Nanobody substitutions against a RelE/StbE family toxin

The target is an addiction module toxin of the RelE/StbE family, from Gammaproteobacteria incertae sedis.

Target sequence: MAWKIKFSARLKKDFRRIGAQQLLKIKAYLEKVKALDNPRKLGKPLKSRFKGLWRYRVGDYRLVCEIQDQDLIVLVVRVASRKEVYNR

Starting nanobody, numbered sequentially rather than by an antibody scheme: QVQLVESGGGLVQAGGSLRLSCAASGRIDDDYLAGWFRQAPGKEREFVAVVRWSGGSTDYAHSVKGRFTISRDNAKNTVYLQMNSLKPEDTAVYYCAVALLDVDAPHGMYWGQGTQVTVSS

This is the structural model for those sequences.
């Protein structure tokens, strides 16, 4: 049973804006998530208007994810700084 | 598929220098980041330095800025970390890493086995 990490195509712009250091840190963190038999052993659930989504913390950035249990996919839908993640 | 082998670690006195090398078995192209992480005993692995293969731009952890220099050699598929003015707190296992930048490609990173750096005071 192997989980896969996917990135939303909408993140192409964000990959240009996020510096190389943060991208490498994010990818290294997601390797840890991918290795878990349960990706929810890290991170926390989001509440209210974002109920059903999951959040990981990597330095000053937050990864907002959709965990698709049937397909074993962690889909990263948003990558934003701590200041930005909750204003969108 | 890329295999990474680090070398150049060892024991050095504080204030000294070391140069780490990371040789890749497969071709690294313009769509990759290459970098170094380190892990001290009892601590989590932490970012040290990164270089974009395309264009060669670099970035560093604050704790090593001005002392460490990352570089790459396209012809040799090799990433280097020049470490100057070493401090005992730089003691760690240093890991080379390579990651693909494509949102459409499967997520993955390639890691070396690590090389020990020990800085004595």
């Amino acid at each position: 049973m192997a989980w896969k990490i996917k990135f939303s195509a909408r993140l192409k712009k964000d990959f240009r804006r996020i510096g190389a250091q943060q991208l490498l840190k994010i990818k290294a963190y997601l390797e840890k998530v991918k290795a878990l038999d349960n990706p929810r052993k890290l991170g926390k659930p989001l509440k209210s208007r974002f109920k059903g989504l999951w959040r990981y913390r990597v330095g000053d950035y937050r990864l907002v994810c959709e965990i698709q249990d049937q397909d074993l996919i962690v889909l990263v839908v948003r990558v934003a700084s701590r200041k930005e993640v909750y204003n969108r | 598929q890329v295999q990474l082998v680090e070398s150049g670690g060892g024991l050095v006195q504080a204030g000294g220098s070391l140069r780490l090398s990371c040789a890749a078995s497969g071709r690294i192209d313009d769509d990759y980041l290459a970098g170094w992480f380190r892990q001290a005993p009892g601590k989590e692995r932490e970012f040290v330095a990164v270089v974009r293969w395309s264009g060669g731009s670099t970035d560093y952890a604050h704790s090593v800025k001005g002392r460490f220099t990352i570089s790459r050699d396209n012809a040799k598929n090799t990433v280097y970390l020049q470490m100057n003015s070493l401090k005992p707190e730089d003691t760690a296992v240093y890991y080379c890493a390579v990651a693909l930048l494509d949102v459409d490609a499967p997520h993955g990173m390639y890691w070396g086995q690590g090389t020990q750096v020990t800085v004595s005071s």

All structures and changes in binding described here are computed predictions, and none has been checked by experiment.

The first variant, Leu101Arg in CDR3, is favored by the calculation and becomes the incumbent. Leucine only grazes target Phe15 and Leu23, whereas arginine rests against Leu23, probably using the hydrocarbon part of its long side chain. Binder His107 meanwhile loses its packing with target Ile5 and Lys27 and a hydrogen bond to Lys27.

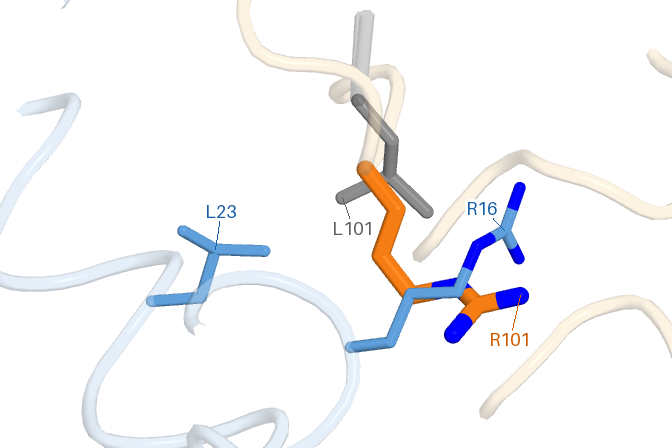
Leu101Arg, with the old side chain gray, the new one orange, and target Arg16 and Leu23 blue. Throughout, dashed lines are the polar contacts of just the one model drawn; the text goes by what most predictions agree on, which may be fewer bonds.

Val50Ala + Gly108Ser comes out behind in the prediction. In CDR2, Val50 meets target Ala20, Gln21 and Leu24, while alanine reaches only Ala20. Binder position 108 stays marginal with either residue, so lost packing at 50 is the likelier cause, though the pair does not isolate it.

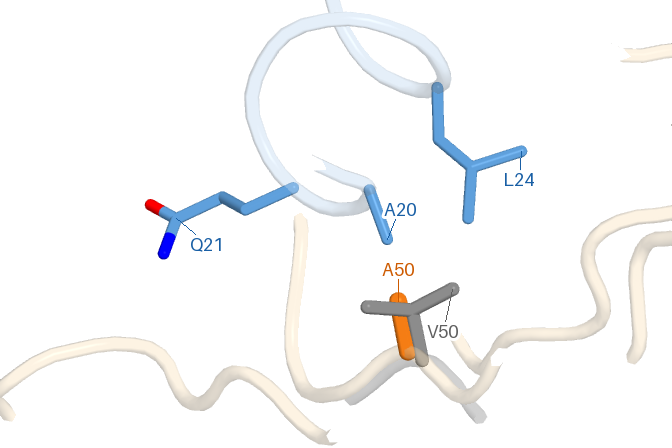
Val50Ala beside target Ala20, Gln21 and Leu24.

Arg101Leu + Met109Gly brings a large predicted loss, and the complex cannot be modelled reliably. The incumbent's Met109, in CDR3, lies against Lys27, Ala28 and Glu31 on a target helix. Since the starting design accommodates Leu101, suspicion falls mainly on removing the methionine side chain.

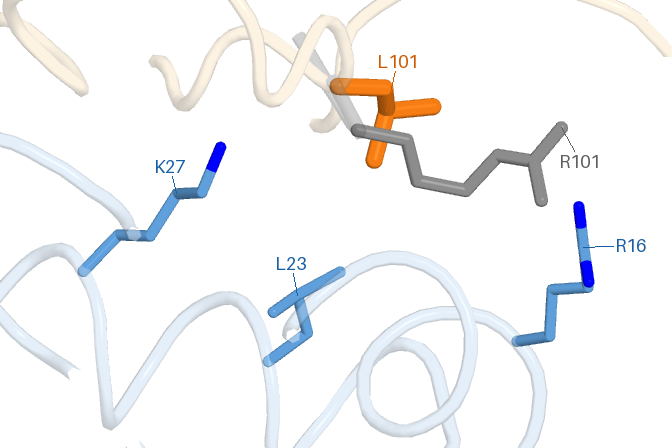
Arg101Leu with target Arg16, Leu23 and Lys27.

Gly35Ala + Val50Phe is predicted to bind more weakly. Alanine in CDR1 now presses on target Leu24, and phenylalanine keeps the same partners as valine. However, binder Leu33 loses target Leu23, and target Gln21 loses packing from binder Asp59 and a hydrogen bond from the backbone of binder Tyr60. The added bulk may displace these neighbors.

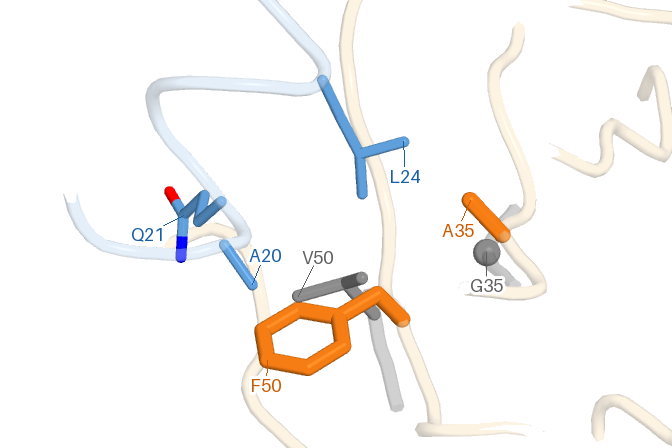
Gly35Ala and Val50Phe near target Ala20, Gln21 and Leu24.

Asp59Ser + His107Glu leaves the prediction essentially unchanged and is not kept. Serine in CDR2 preserves a hydrogen bond to target Gln21, suggesting that this contact needs no negative charge. Glutamate at 107, like the histidine it replaces, only brushes target Lys27.

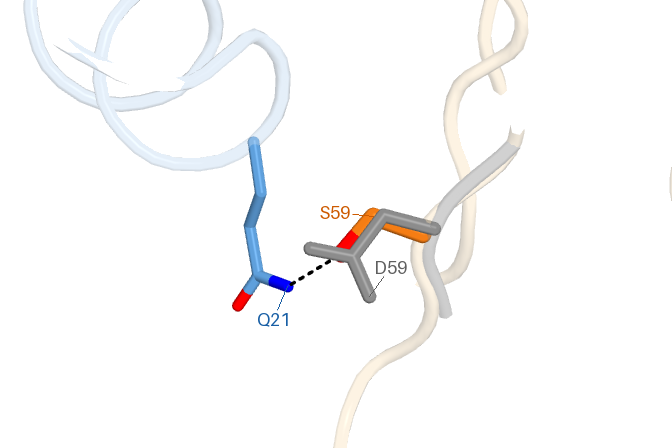
Asp59Ser next to target Gln21.

The calculation disfavors Val103Asp. This CDR3 valine sits among target Phe7, Lys12 and Phe15, but aspartate retains just a glancing contact with Phe15. A carboxylate, which prefers to stay hydrated, seems a poor match for two aromatic rings even with a lysine nearby.

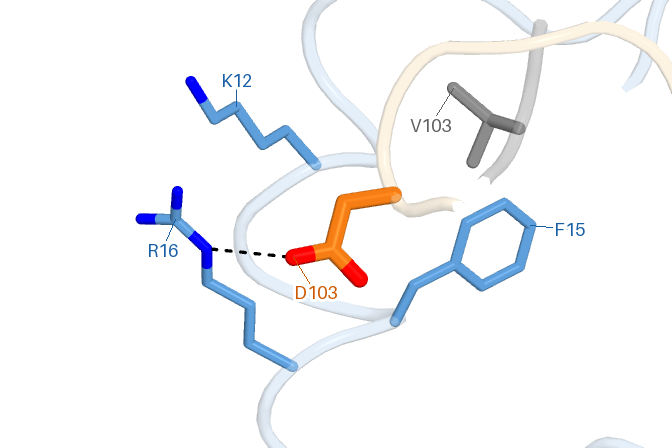
Val103Asp with target Lys12, Phe15 and Arg16, the earlier binder overlaid on the new pose.

Asp59Glu comes out about level in the prediction, so the incumbent stays. The longer side chain hydrogen-bonds to the backbone of target Ala20 and Gln21 and packs against both, replacing aspartate's bond to Gln21. This looks like an even exchange of polar contacts.

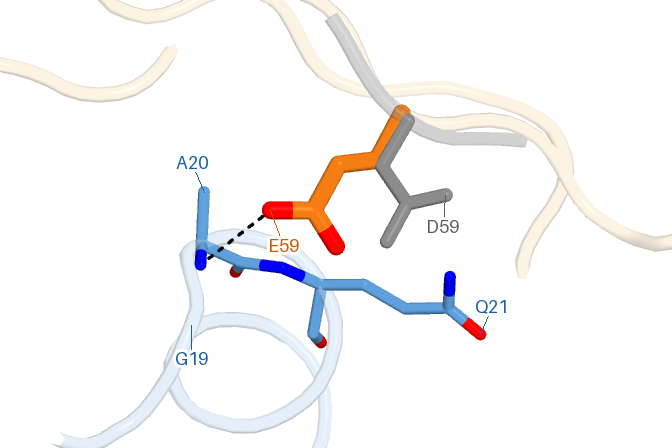
Asp59Glu alongside target Gly19, Ala20 and Gln21.

Met109Lys is strongly disfavored by the calculation, which finds no dependable binding arrangement. Lysine resembles methionine in length and flexibility but ends in a charge. Burying that charge against target Lys27 and Ala28 is probably costly, and target Glu31 apparently does not compensate.

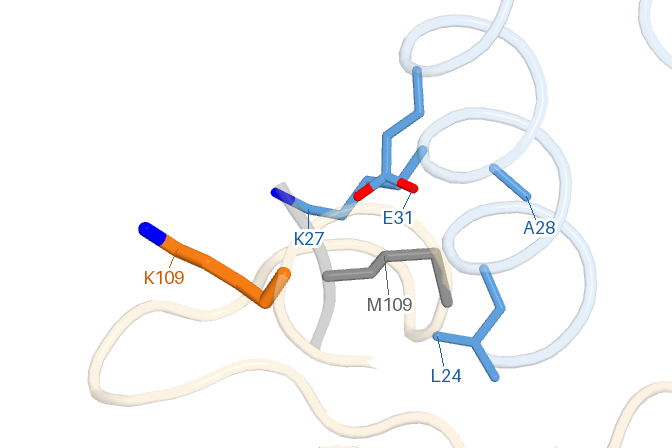
Met109Lys overlaid on the earlier pose, with target Leu24, Lys27, Ala28 and Glu31.

With Asp59Arg + Val103Pro, the nanobody is predicted to bind more weakly. Arginine still touches target Gln21, but the hydrogen bonds to it from binder position 59 and the Tyr60 backbone disappear. Proline keeps target Lys12 and Phe15 while losing Phe7. Either substitution could be responsible.

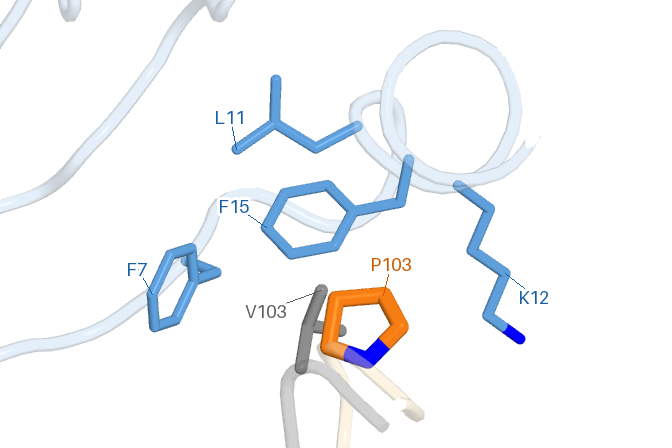
Val103Pro among target Phe7, Leu11, Lys12 and Phe15.

His107Asp makes no appreciable difference to predicted binding and is not carried forward. Where histidine scarcely reaches target Lys27, aspartate contacts target Ile5 and forms a salt bridge with Lys34. Binder Val103 also picks up target Leu11. The extra contacts do not explain the flat result, although salt bridges exposed to water often contribute little.

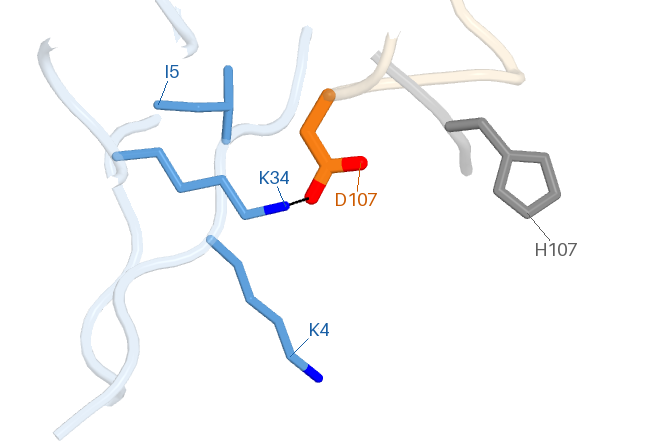
His107Asp with target Lys4, Ile5 and Lys34, the earlier binder overlaid on the new pose.

Val103Ile gives a predicted gain and becomes the incumbent. Isoleucine keeps target Phe7 and Phe15 and gives up packing against Lys12. Its extra carbon plausibly fits the aromatic patch more snugly while preserving valine's branched, nonpolar character.

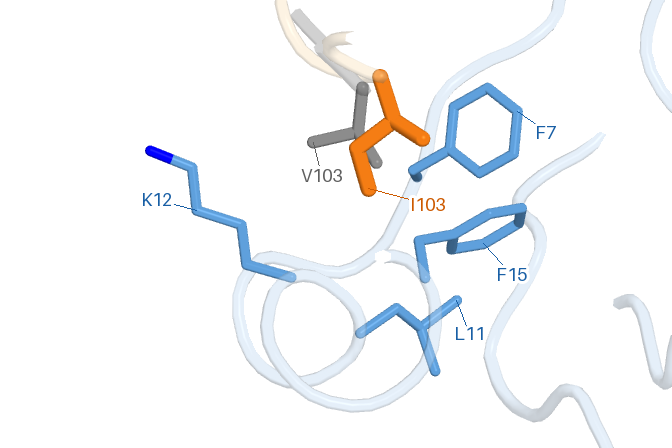
Val103Ile among target Phe7, Leu11, Lys12 and Phe15.

Asp102Glu + Met109Phe comes out ahead in the prediction, and both substitutions join the incumbent. Asp102 hardly meets the target, whereas the longer glutamate forms a salt bridge with target Lys12 and bonds through its backbone to target Lys27. Phenylalanine covers target Lys27, Ala28 and Glu31 as methionine does. Hydrogen bonds to Glu31 from the binder's 109 backbone and Trp111 are lost, as is binder Leu33's contact with target Leu24. The new charge pair, the broad ring or both may outweigh these losses.

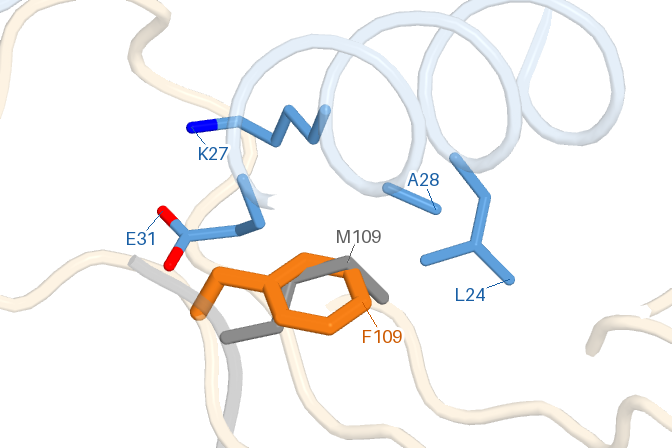
Met109Phe against target Leu24, Lys27, Ala28 and Glu31.

Gly35Glu falls far behind in the prediction and yields no trustworthy model of the complex. Glycine lies just within reach of target Leu24, so a long, charged side chain here probably has neither room nor a suitable partner.

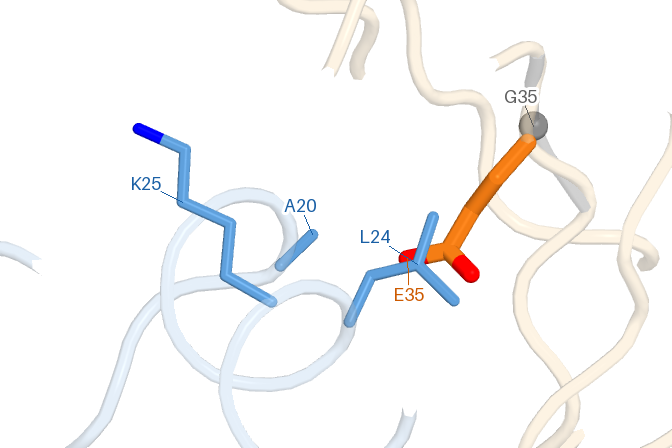
Gly35Glu overlaid on the earlier pose, with target Ala20, Leu24 and Lys25.

For Asp59Tyr + Ala99Ile the predicted loss is large, and the binder's placement becomes uncertain. In the incumbent, Asp59 hydrogen-bonds to target Gln21 and the small CDR3 residue Ala99 fits against target Lys27. Either enlargement could crowd the interface, but there are no reliable new contacts to tell which.

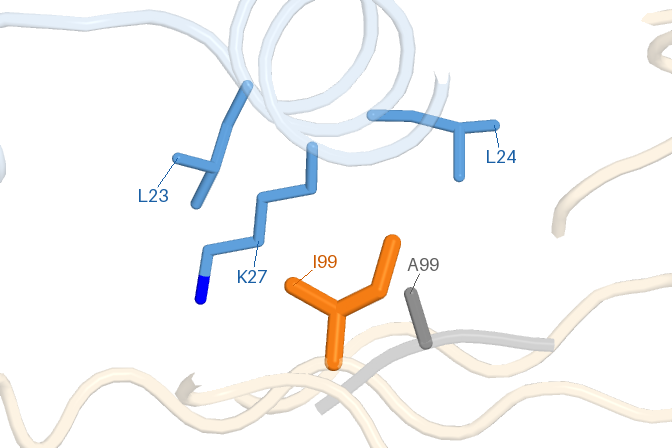
Ala99Ile near target Leu23, Leu24 and Lys27.

Gly108Tyr + Phe109Trp is predicted to bind far more weakly, with no convincing bound structure. The incumbent's Gly108 only skims target Lys27, while Phe109 lies on the helix. Tryptophan may be too large for that site, or tyrosine may disturb a loop shape that glycine permits.

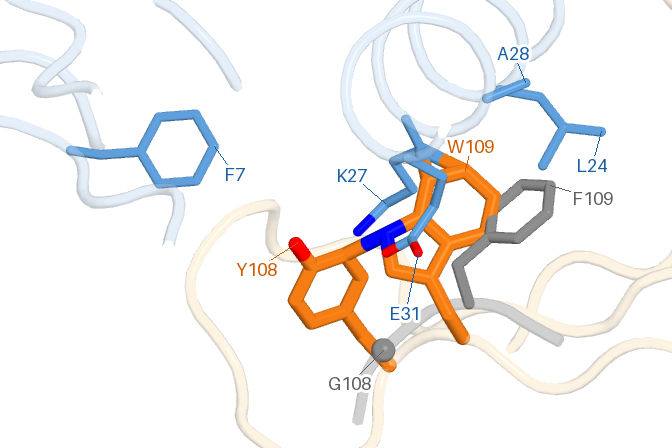
Gly108Tyr and Phe109Trp with target Phe7, Leu24, Lys27, Ala28 and Glu31.

The calculation heavily disfavors Phe109Lys and cannot settle on a placement for it. Lysine has now replaced both methionine and phenylalanine with the same result. This supports the inference that the surface formed by target Lys27, Ala28 and Glu31 prefers a nonpolar partner despite its charged residues.

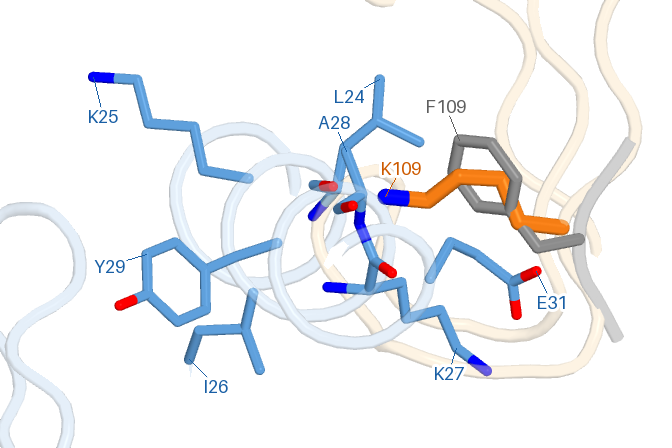
Phe109Lys overlaid on the earlier pose, with target residues including Leu24, Lys27, Ala28 and Glu31.

Gly35Pro produces a large predicted loss. Proline packs against target Leu24, as binder Leu33 and Phe109 now do too. In exchange, Leu33 loses target Leu23, and binder Val50 loses target Ala20 and Gln21. The rigid ring may distort the nanobody's backbone or shift how it sits on the helix.

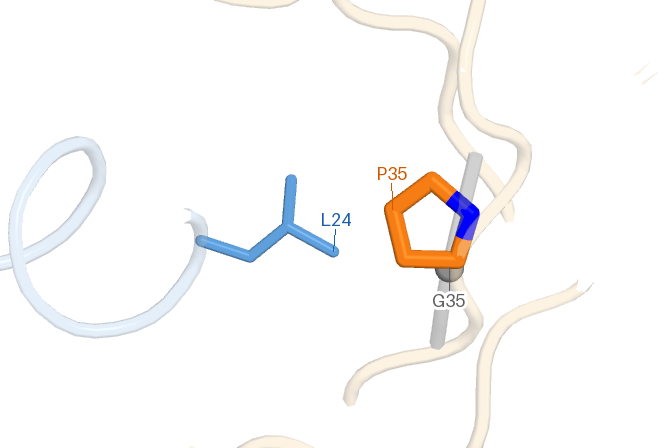
Gly35Pro beside target Leu24.

The best design overall carries Leu101Arg + Asp102Glu + Val103Ile + Met109Phe, all in CDR3. It is predicted to bind far more tightly than the starting nanobody, and its interface is modelled with confidence.

Final sequence: QVQLVESGGGLVQAGGSLRLSCAASGRIDDDYLAGWFRQAPGKEREFVAVVRWSGGSTDYAHSVKGRFTISRDNAKNTVYLQMNSLKPEDTAVYYCAVALREIDAPHGFYWGQGTQVTVSS

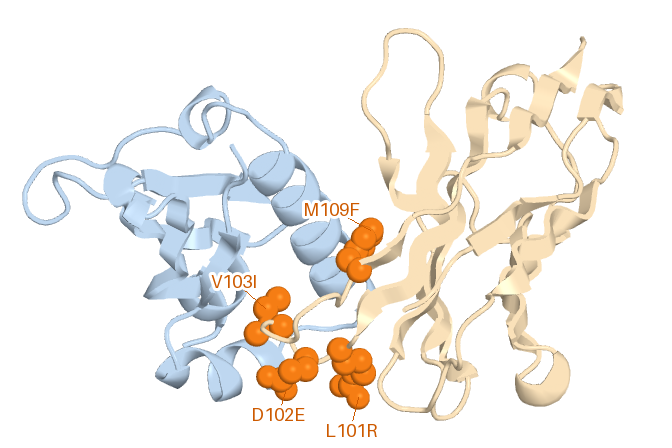
The whole final complex, with the target pale blue, the binder pale orange and the side chains that differ from the start as orange spheres.

Against this target, the predictions favor a binder that covers the helical face from Ala20 to Glu31 and also reaches Phe7, Lys12 and Phe15. Binder Leu33, Phe37, Phe47 and Val50 supply a nonpolar bed for the helix. In CDR3, the favored residues are arginine at 101 against target Leu23, isoleucine at 103 against the two target phenylalanines, and a sizeable nonpolar side chain at 109. Methionine serves there, and phenylalanine does better when paired with Glu102, which reaches target Lys12.

Binder position 59 accepts aspartate, glutamate or serine, each hydrogen-bonding to target Gln21, and position 107 tolerates either acidic residue without a predicted gain. The predictions argue against aspartate at 103, lysine at 109, and glutamate or proline in place of Gly35. Less certainly, because the evidence comes from paired substitutions, they also discourage alanine at 35, resizing Val50, proline at 103, glycine or tryptophan at 109, and bulky residues at 59, 99 or 108.